# A helical minibinder against a Dyella HigA-family antidote protein

The site on this HigA-family addiction module antidote protein from Dyella posed a problem of mixed chemistry. Its largely helical surface set aromatic and aliphatic side chains, which favor burial, beside charged and polar groups, which need water or a hydrogen-bonding partner. An 82-residue minibinder had to accommodate both.

Target sequence: MQLDNTAPLRDPGVVLRDDYLRPLAWSTRDLAQSSGVPAWLLRRIMKGAPLHAEEAFRLGVALRTSPFYWLALQARYDLWRFECELAQD

Starting binder: MDDEVDEFIRLFRLLAEAFARVLETYPDRPDRIEDLAERKIEEMREALDLPEDGPEDEPFERSLDRLSDAIAAAAREIRRAR

Backbone model:
């Protein structure tokens, strides 16, 4: 149903990389040092691994966002993925 | 001041609307959709328990309560129509 695709969503890892790290010219290592989230976990999140409450909190402090921003992005993306699964017979 | 809260309230309203639309589209599966919603809301409530300064946690708590209530109401309407 191409015409009903109302919200093309980026997963939170894509948002993190493209909207925060790239404009800041930060490496994954820079973010790990600033946030306290291990670099290996940040790399997994940017590859699509789910982002949970502890990471959302630490990213919020480091990037000056609400932790709920990251968790809401994750929930919206998960719902979209879930809806795509339901649409497949 | 509260610009973050206003944007967050808007994001949560869109999320509630997204869940409601999926419930309407797949009315045979309200339990699965509610299970997903509850898991995500619980993760957001966990973030409220993390150490954080500021008197502003209450707007986020109210927004989470409203989100939970909106999804539960939508699911109740779907079940009532059975």
């Amino acid at each position: 149903m191409q015409l009903d695709n109302t919200a093309p969503l980026r997963d939170p890892g894509v948002v993190l990389r493209d909207d925060y790290l790239r404009p800041l010219a930060w490496s994954t290592r820079d973010l790990a040092q600033s946030s306290g989230v291990p670099a290996w976990l940040l790399r997994r999140i940017m590859k699509g691994a789910p982002l949970h409450a502890e990471e959302a909190f630490r990213l919020g402090v480091a990037l000056r966002t609400s932790p709920f921003y990251w968790l809401a992005l994750q929930a919206r993306y998960d719902l979209w993925r879930f809806e795509c699964e339901l649409a497949q017979d | 001041m509260d610009d973050e809260v206003d944007e967050f309230i808007r994001l949560f309203r869109l999320l509630a609307e997204a869940f409601a639309r999926v419930l309407e589209t797949y009315p045979d599966r309200p339990d699965r959709i509610e299970d997903l919603a509850e898991r995500k809301i619980e993760e957001m409530r966990e973030a409220l328990d993390l150490p954080e300064d500021g008197p502003e946690d209450e707007p986020f708590e109210r927004s989470l309560d409203r989100l939970s209530d909106a999804i539960a109401a939508a699911a109740r309407e779907i079940r009532r129509a059975r």

All structures were predicted, and every binding outcome was computed from them rather than measured. Each step made substitutions in the best binder so far, called the working design, and was compared with it.

## Step 1: M44H

Binder M44, in helix 2, lay against target F68 and L71. With M44H, the binder was predicted to grip the target far worse, and the starting design was kept. No reliable bound arrangement emerged. A rigid, polar imidazole probably made a poor replacement for flexible methionine on this nonpolar patch.

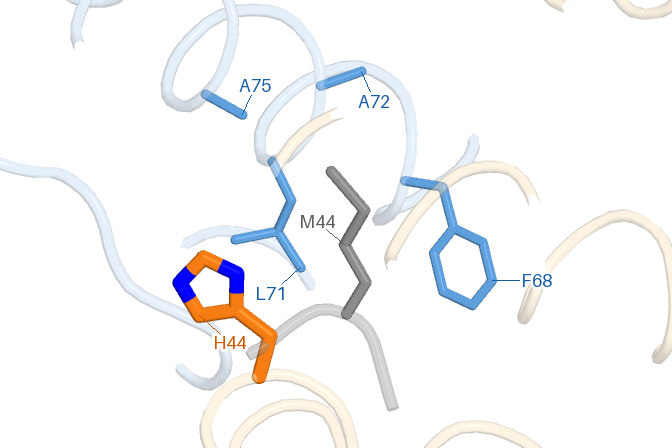
M44H overlaid on the earlier design's pose near target F68, L71, A72 and A75, with the old side chain gray, the new one orange and target residues blue. The close-ups each come from a single predicted structure, whose polar contacts are dashed; a bond that most other predictions lack is treated as absent in the text.

## Step 2: E43Q/M44H/P51F

Binder E43 hydrogen-bonded to target H52, M44 met F68 and L71, and loop residue P51 grazed F57. The combination greatly hindered predicted binding and was dropped. Again the binder could not be placed reliably. M44H alone had done as much, so little could be learned about its companions.

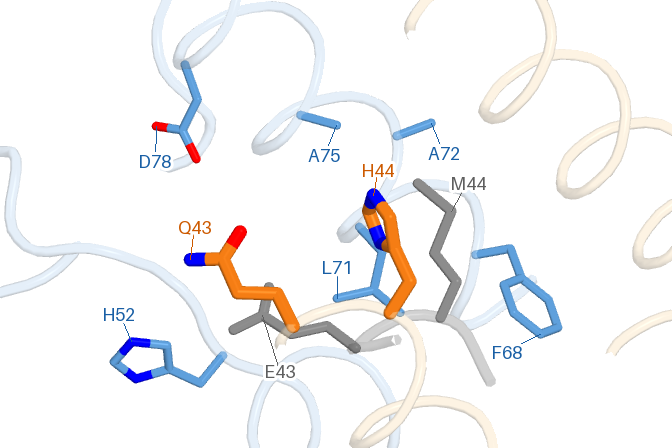
M44H and E43Q near target H52, F68 and L71.

## Step 3: L14E/R29H/P51F

Binder L14, in helix 1, had no steady contact, while loop residues R29 and P51 touched target L86 and, faintly, F57. The computed outcome was positive for binding, and this became the working design.

F51 lay against target F57, P67 and F68. H29 retained L86, while E14 brushed R76, which binder A18 also reached. The added aromatic packing was a plausible cause, although no substitution was isolated.

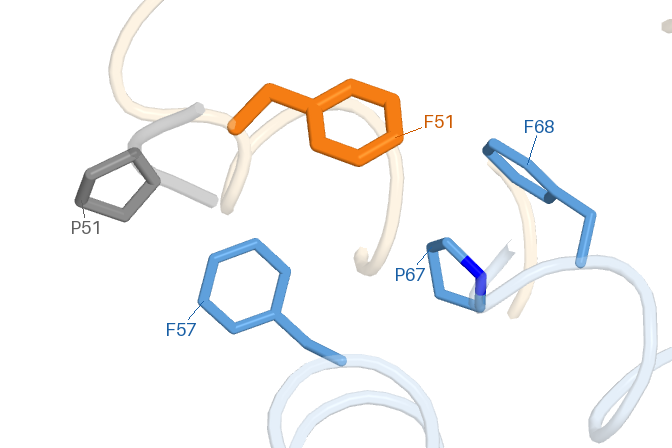
P51F beside target F57, P67 and F68.

## Step 4: F8S/V22L/Y26F

In helix 1, binder F8 touched target F68 and V22 touched L79; loop residue Y26 covered E83, L86 and A87. The set was predicted to be detrimental to binding and was discarded.

S8 kept F68 and hydrogen-bonded to the target's Y69 backbone, F26 kept its partners, and L22 met E83 instead of L79. Contacts shifted elsewhere too, with binder L36 losing target D78 and L50 losing F57. Altered packing may have outweighed the new bond.

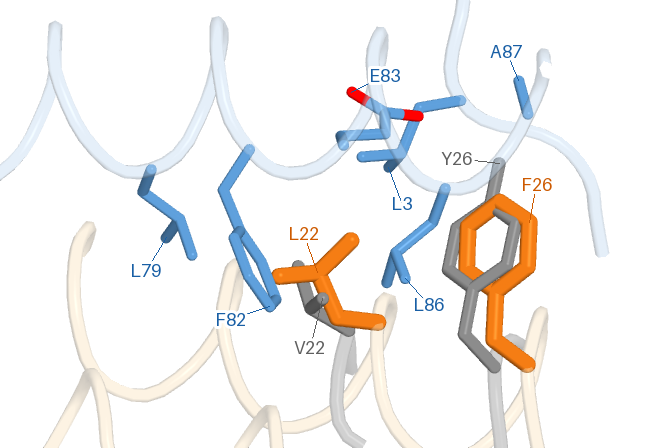
Y26F and V22L near target L79, F82, E83, L86 and A87.

## Step 5: M44L

Binder M44 still bridged target F68 and L71. M44L destabilized the modelled complex, so methionine stayed. Leucine kept L71 but lost F68, suggesting that hydrophobicity needed to come with the reach of an unbranched chain.

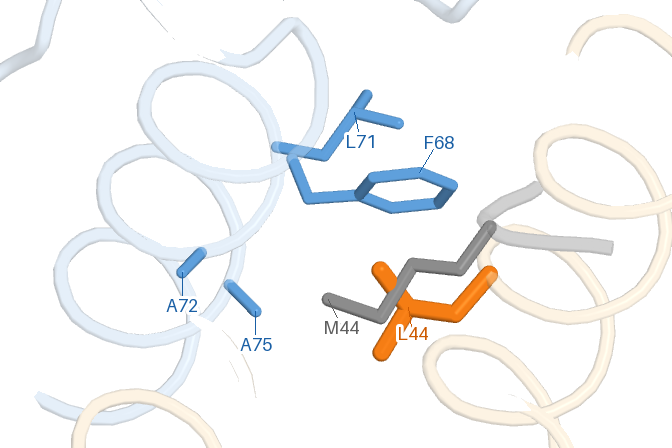
M44L beside target F68, L71, A72 and A75.

## Step 6: K40H

Binder K40, in helix 2, lay against target A75 and D78, forming a salt bridge with the latter. K40H raised the binder's predicted potency and entered the working design.

H40 hydrogen-bonded to target D78 and rested against Q74, A75 and D78, while binder M44 gained A72. Binder A47 lost target F68, and L50 lost A53. The ring apparently offered broader packing while still satisfying the carboxylate.

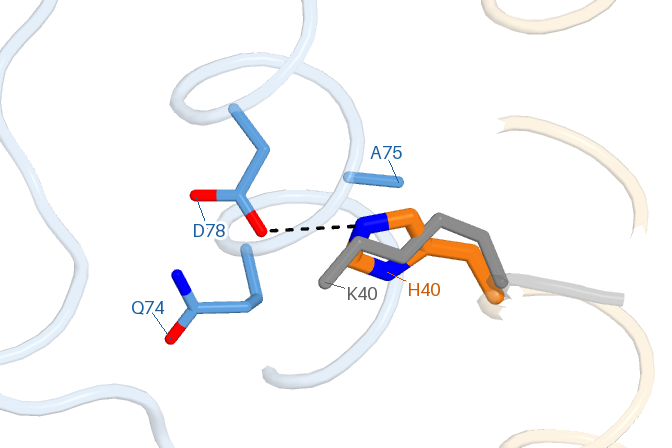
K40H beside target Q74, A75 and D78.

## Step 7: F8D

Binder F8 rested against target F68. With F8D, the binder was predicted to grip better, and the substitution was carried forward.

D8 kept that contact and hydrogen-bonded to target S66, while binder F60, in helix 3, also met F68. A short carboxylate probably suited the neighboring hydroxyl. Serine here had found a different partner, in a combination that obscured its own effect.

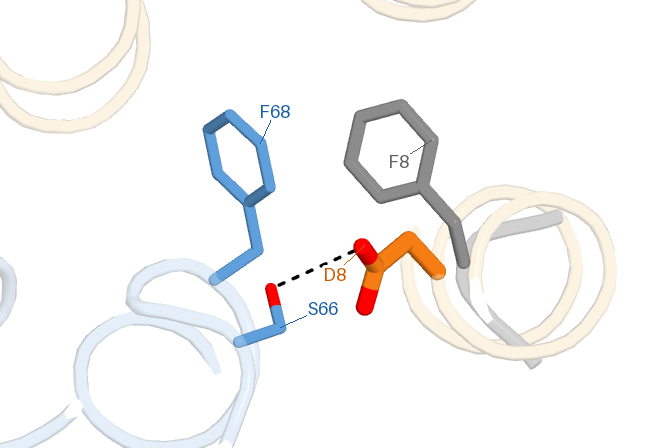
F8D beside target S66 and F68.

## Step 8: E4Q

Binder E4, early in helix 1, had no persistent target contact. E4Q was neutral for predicted binding and was not adopted. Q4 touched target S66 and binder V22 gained E83, but these peripheral contacts evidently added little.

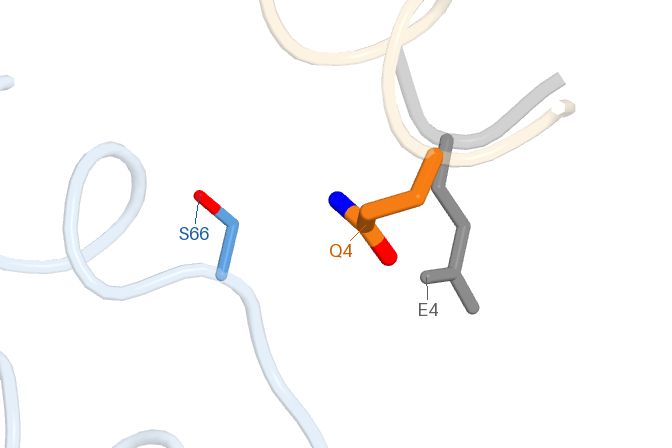
E4Q near target S66.

## Step 9: M44H

Binder M44 now contacted target F68, L71 and A72. The computed outcome of M44H was strongly negative for binding, and methionine remained. This time H44 could be placed, touching F68 and L71 but not A72. Lodging polar nitrogens against nonpolar surface likely cost more than that lost contact implied.

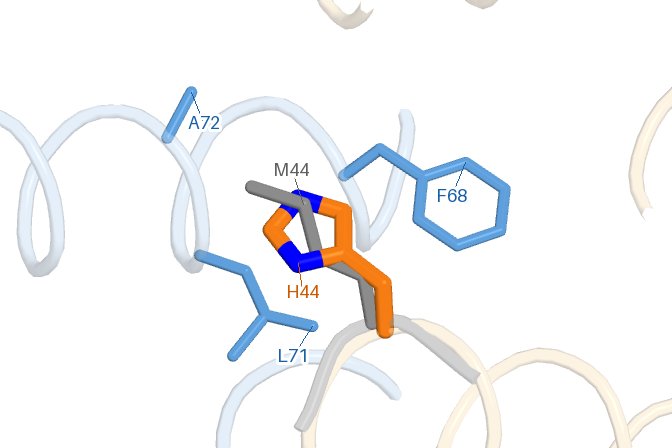
M44H beside target F68, L71 and A72.

## Step 10: Y26F

Binder Y26 covered target E83, L86 and A87. Y26F was predicted to be neutral for binding and was not retained. F26 kept the same partners, and binder A18 met target R76. The hydroxyl seemed dispensable, making this substitution an unlikely cause of the decline in step 4.

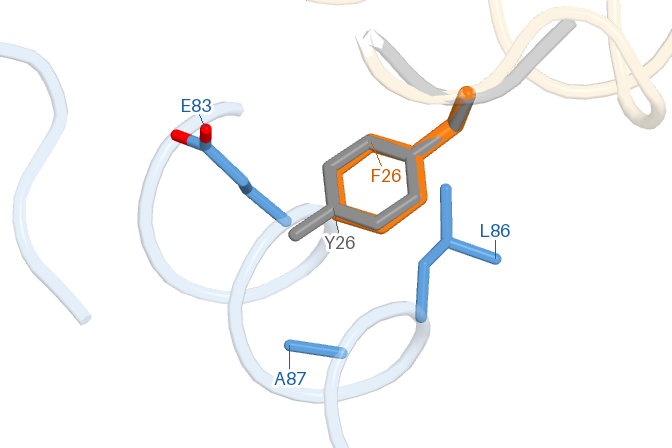
Y26F beside target E83, L86 and A87.

## Step 11: E43Q

Binder E43, in helix 2, touched target H52 and L71 and hydrogen-bonded to H52 and the A53 backbone. E43Q left the complex's predicted stability about unchanged, and glutamate stayed. Q43 lost L71 and the bond to H52, but still touched H52 and bonded to the backbone. The charge appeared unnecessary.

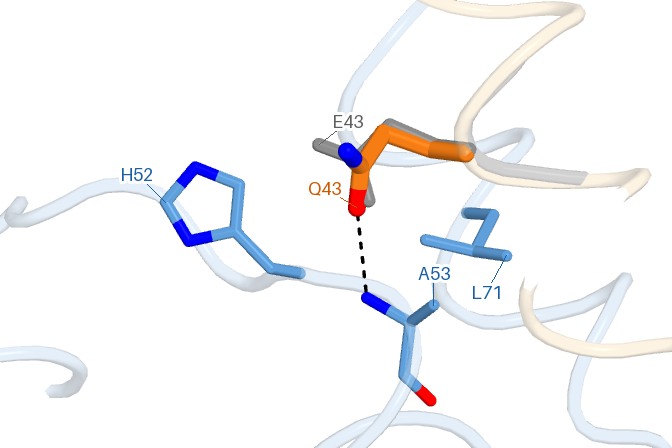
E43Q beside target H52, A53 and L71.

## Step 12: E46Y

Binder E46, in helix 2, only skimmed target A53. E46Y made the modelled binder neither more nor less potent and was set aside. Y46 sat more fully against A53, but a lone methyl group presumably gave the ring little to bury.

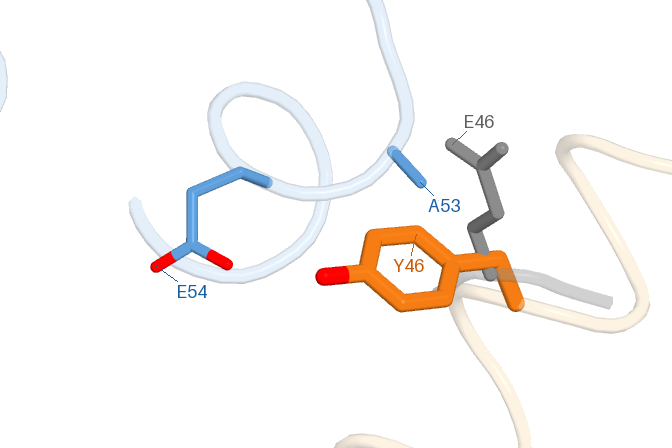
E46Y near target A53 and E54.

## Step 13: L11Q/V22S/Y26F

Binder L11, in helix 1, touched target Y69, V22 touched L79, and Y26 covered E83, L86 and A87. With these substitutions, the predicted grip was about the same, and the working design stood.

Q11 merely brushed target F68, Y69, A72 and R76. S22 kept L79 and hydrogen-bonded to E83, while F26 preserved the ring's contacts. The new bond may have offset looser packing, or both changes may have mattered little.

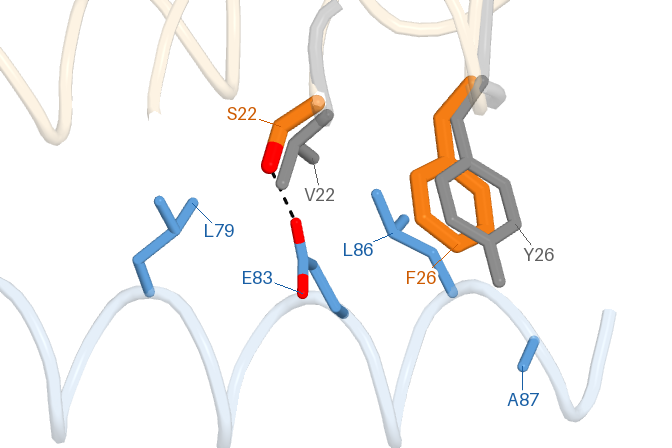
Y26F and V22S near target L79, E83, L86 and A87.

## Step 14: F19L/R32H/L50A

Binder F19, in helix 1, met target L79; in helix 2, R32 met F82 and L50 met E54 and F57. The combination severely hindered predicted binding and was rejected.

L19 and H32 kept their partners, while A50 retained only F57. Despite some gains elsewhere, binder V22 lost target L79, H40 lost packing with D78, and M44 lost F68. Shrinking several side chains together may have unsettled the interface, with no single cause identifiable.

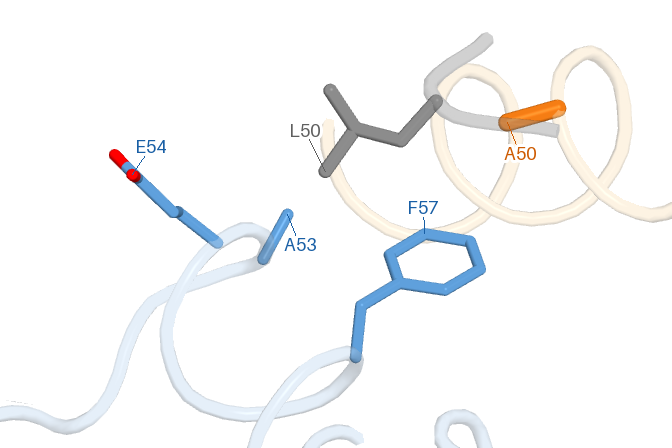
L50A near target A53, E54 and F57.

## Step 15: Y26H

Binder Y26 still spanned target E83, L86 and A87. The computed outcome of Y26H was flat for binding, so tyrosine stayed. H26 touched E83 and L86 and hydrogen-bonded to E83, perhaps compensating for the loss of A87.

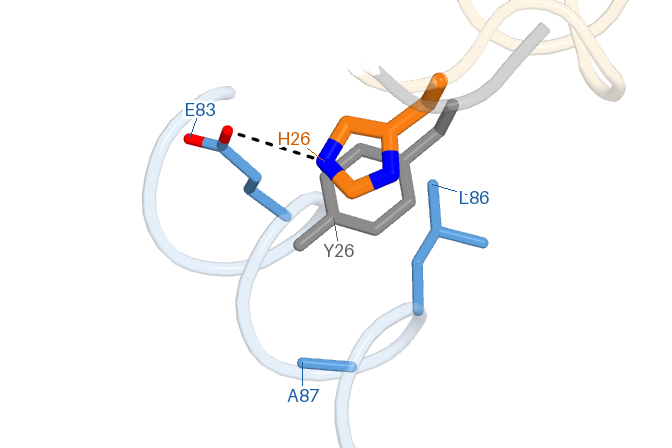
Y26H beside target E83, L86 and A87.

## Step 16: R32I

Binder R32 lay against target F82. R32I was expected to be neutral for binding and was not kept. I32 preserved that contact, although binder Y26 lost target A87 and L36 lost F82. Arginine's aliphatic stem may have mattered more than its charge.

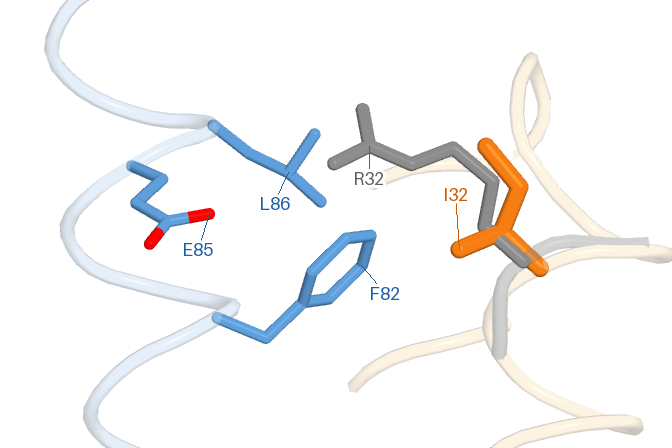
R32I near target F82, E85 and L86.

## Step 17: V22I/L50V/F51L

Binder V22 touched target L79, L50 touched E54 and F57, and F51 touched F57 and P67. The substitutions destabilized the predicted complex and were discarded.

I22 added target E83, V50 lost E54, and L51 exchanged P67 for F68, while binder A47 lost A53. The smaller side chains at 50 and 51 plausibly covered the F57 patch less well, though neither was tested alone.

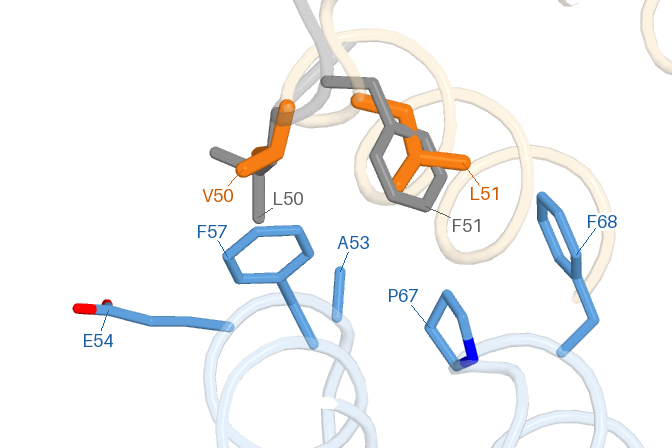
F51L and L50V near target E54, F57, P67 and F68.

## Step 18: F12R/E14F/L48F

Binder F12, in helix 1, and L48, in helix 2, both lay against target F68, while the E14 backbone hydrogen-bonded to R76. The set lowered predicted potency and was not adopted.

R12 had no steady contact, and F48 only grazed F68. F14 touched target L3, D4, N5 and R76, its backbone bonding to N5, and binder L11 gained L3 and F68. These additions apparently failed to repay the packing lost at 12 and 48.

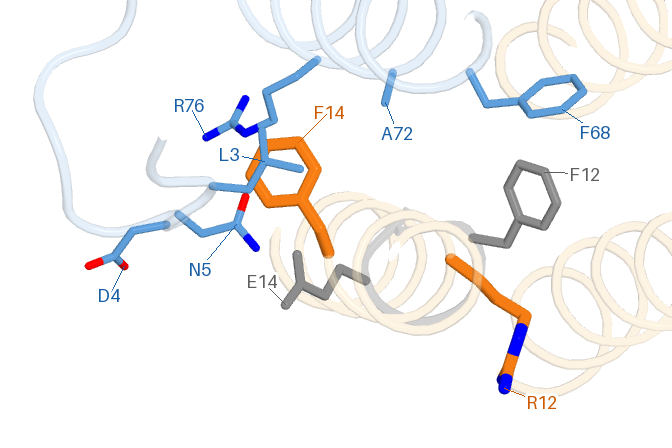
E14F and F12R near target L3, D4, N5, F68 and R76.

## The resulting design

The best design overall came from step 7 and carried F8D/L14E/R29H/K40H/P51F. It was predicted to bind far better than the starting design, with a confidently modelled interface.

Final binder: MDDEVDEDIRLFRELAEAFARVLETYPDHPDRIEDLAERHIEEMREALDLFEDGPEDEPFERSLDRLSDAIAAAAREIRRAR

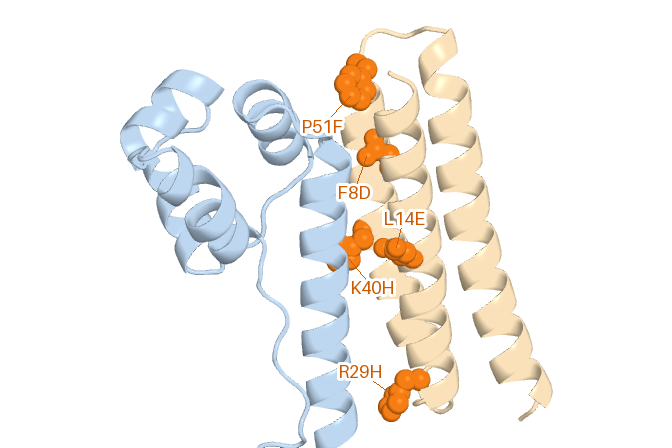
The final complex, with the target pale blue, the binder pale orange and side chains differing from the start as orange spheres.

## What the target asked of a binder

The predictions favored nonpolar coverage of target F68, L71 and A72, most clearly by methionine at binder position 44. Binder F12, L48 and F60 also surrounded F68, L50 and F51 covered F57, and L15, F19 and L36 lined the helix bearing A75 and L79. Support for these other positions came only from contacts or combined substitutions.

Beside that nonpolar surface, the predictions favored compact hydrogen-bonding groups: aspartate at binder position 8 for target S66, and histidine at 40 for target D78. Binder positions 4, 26, 32, 43 and 46 tolerated the single replacements tried, without gain.

The clearest things to avoid were histidine or leucine at binder position 44. More tentatively, the predictions disfavored combinations that shrank the side chains over target F57 or stripped nonpolar packing from around F68.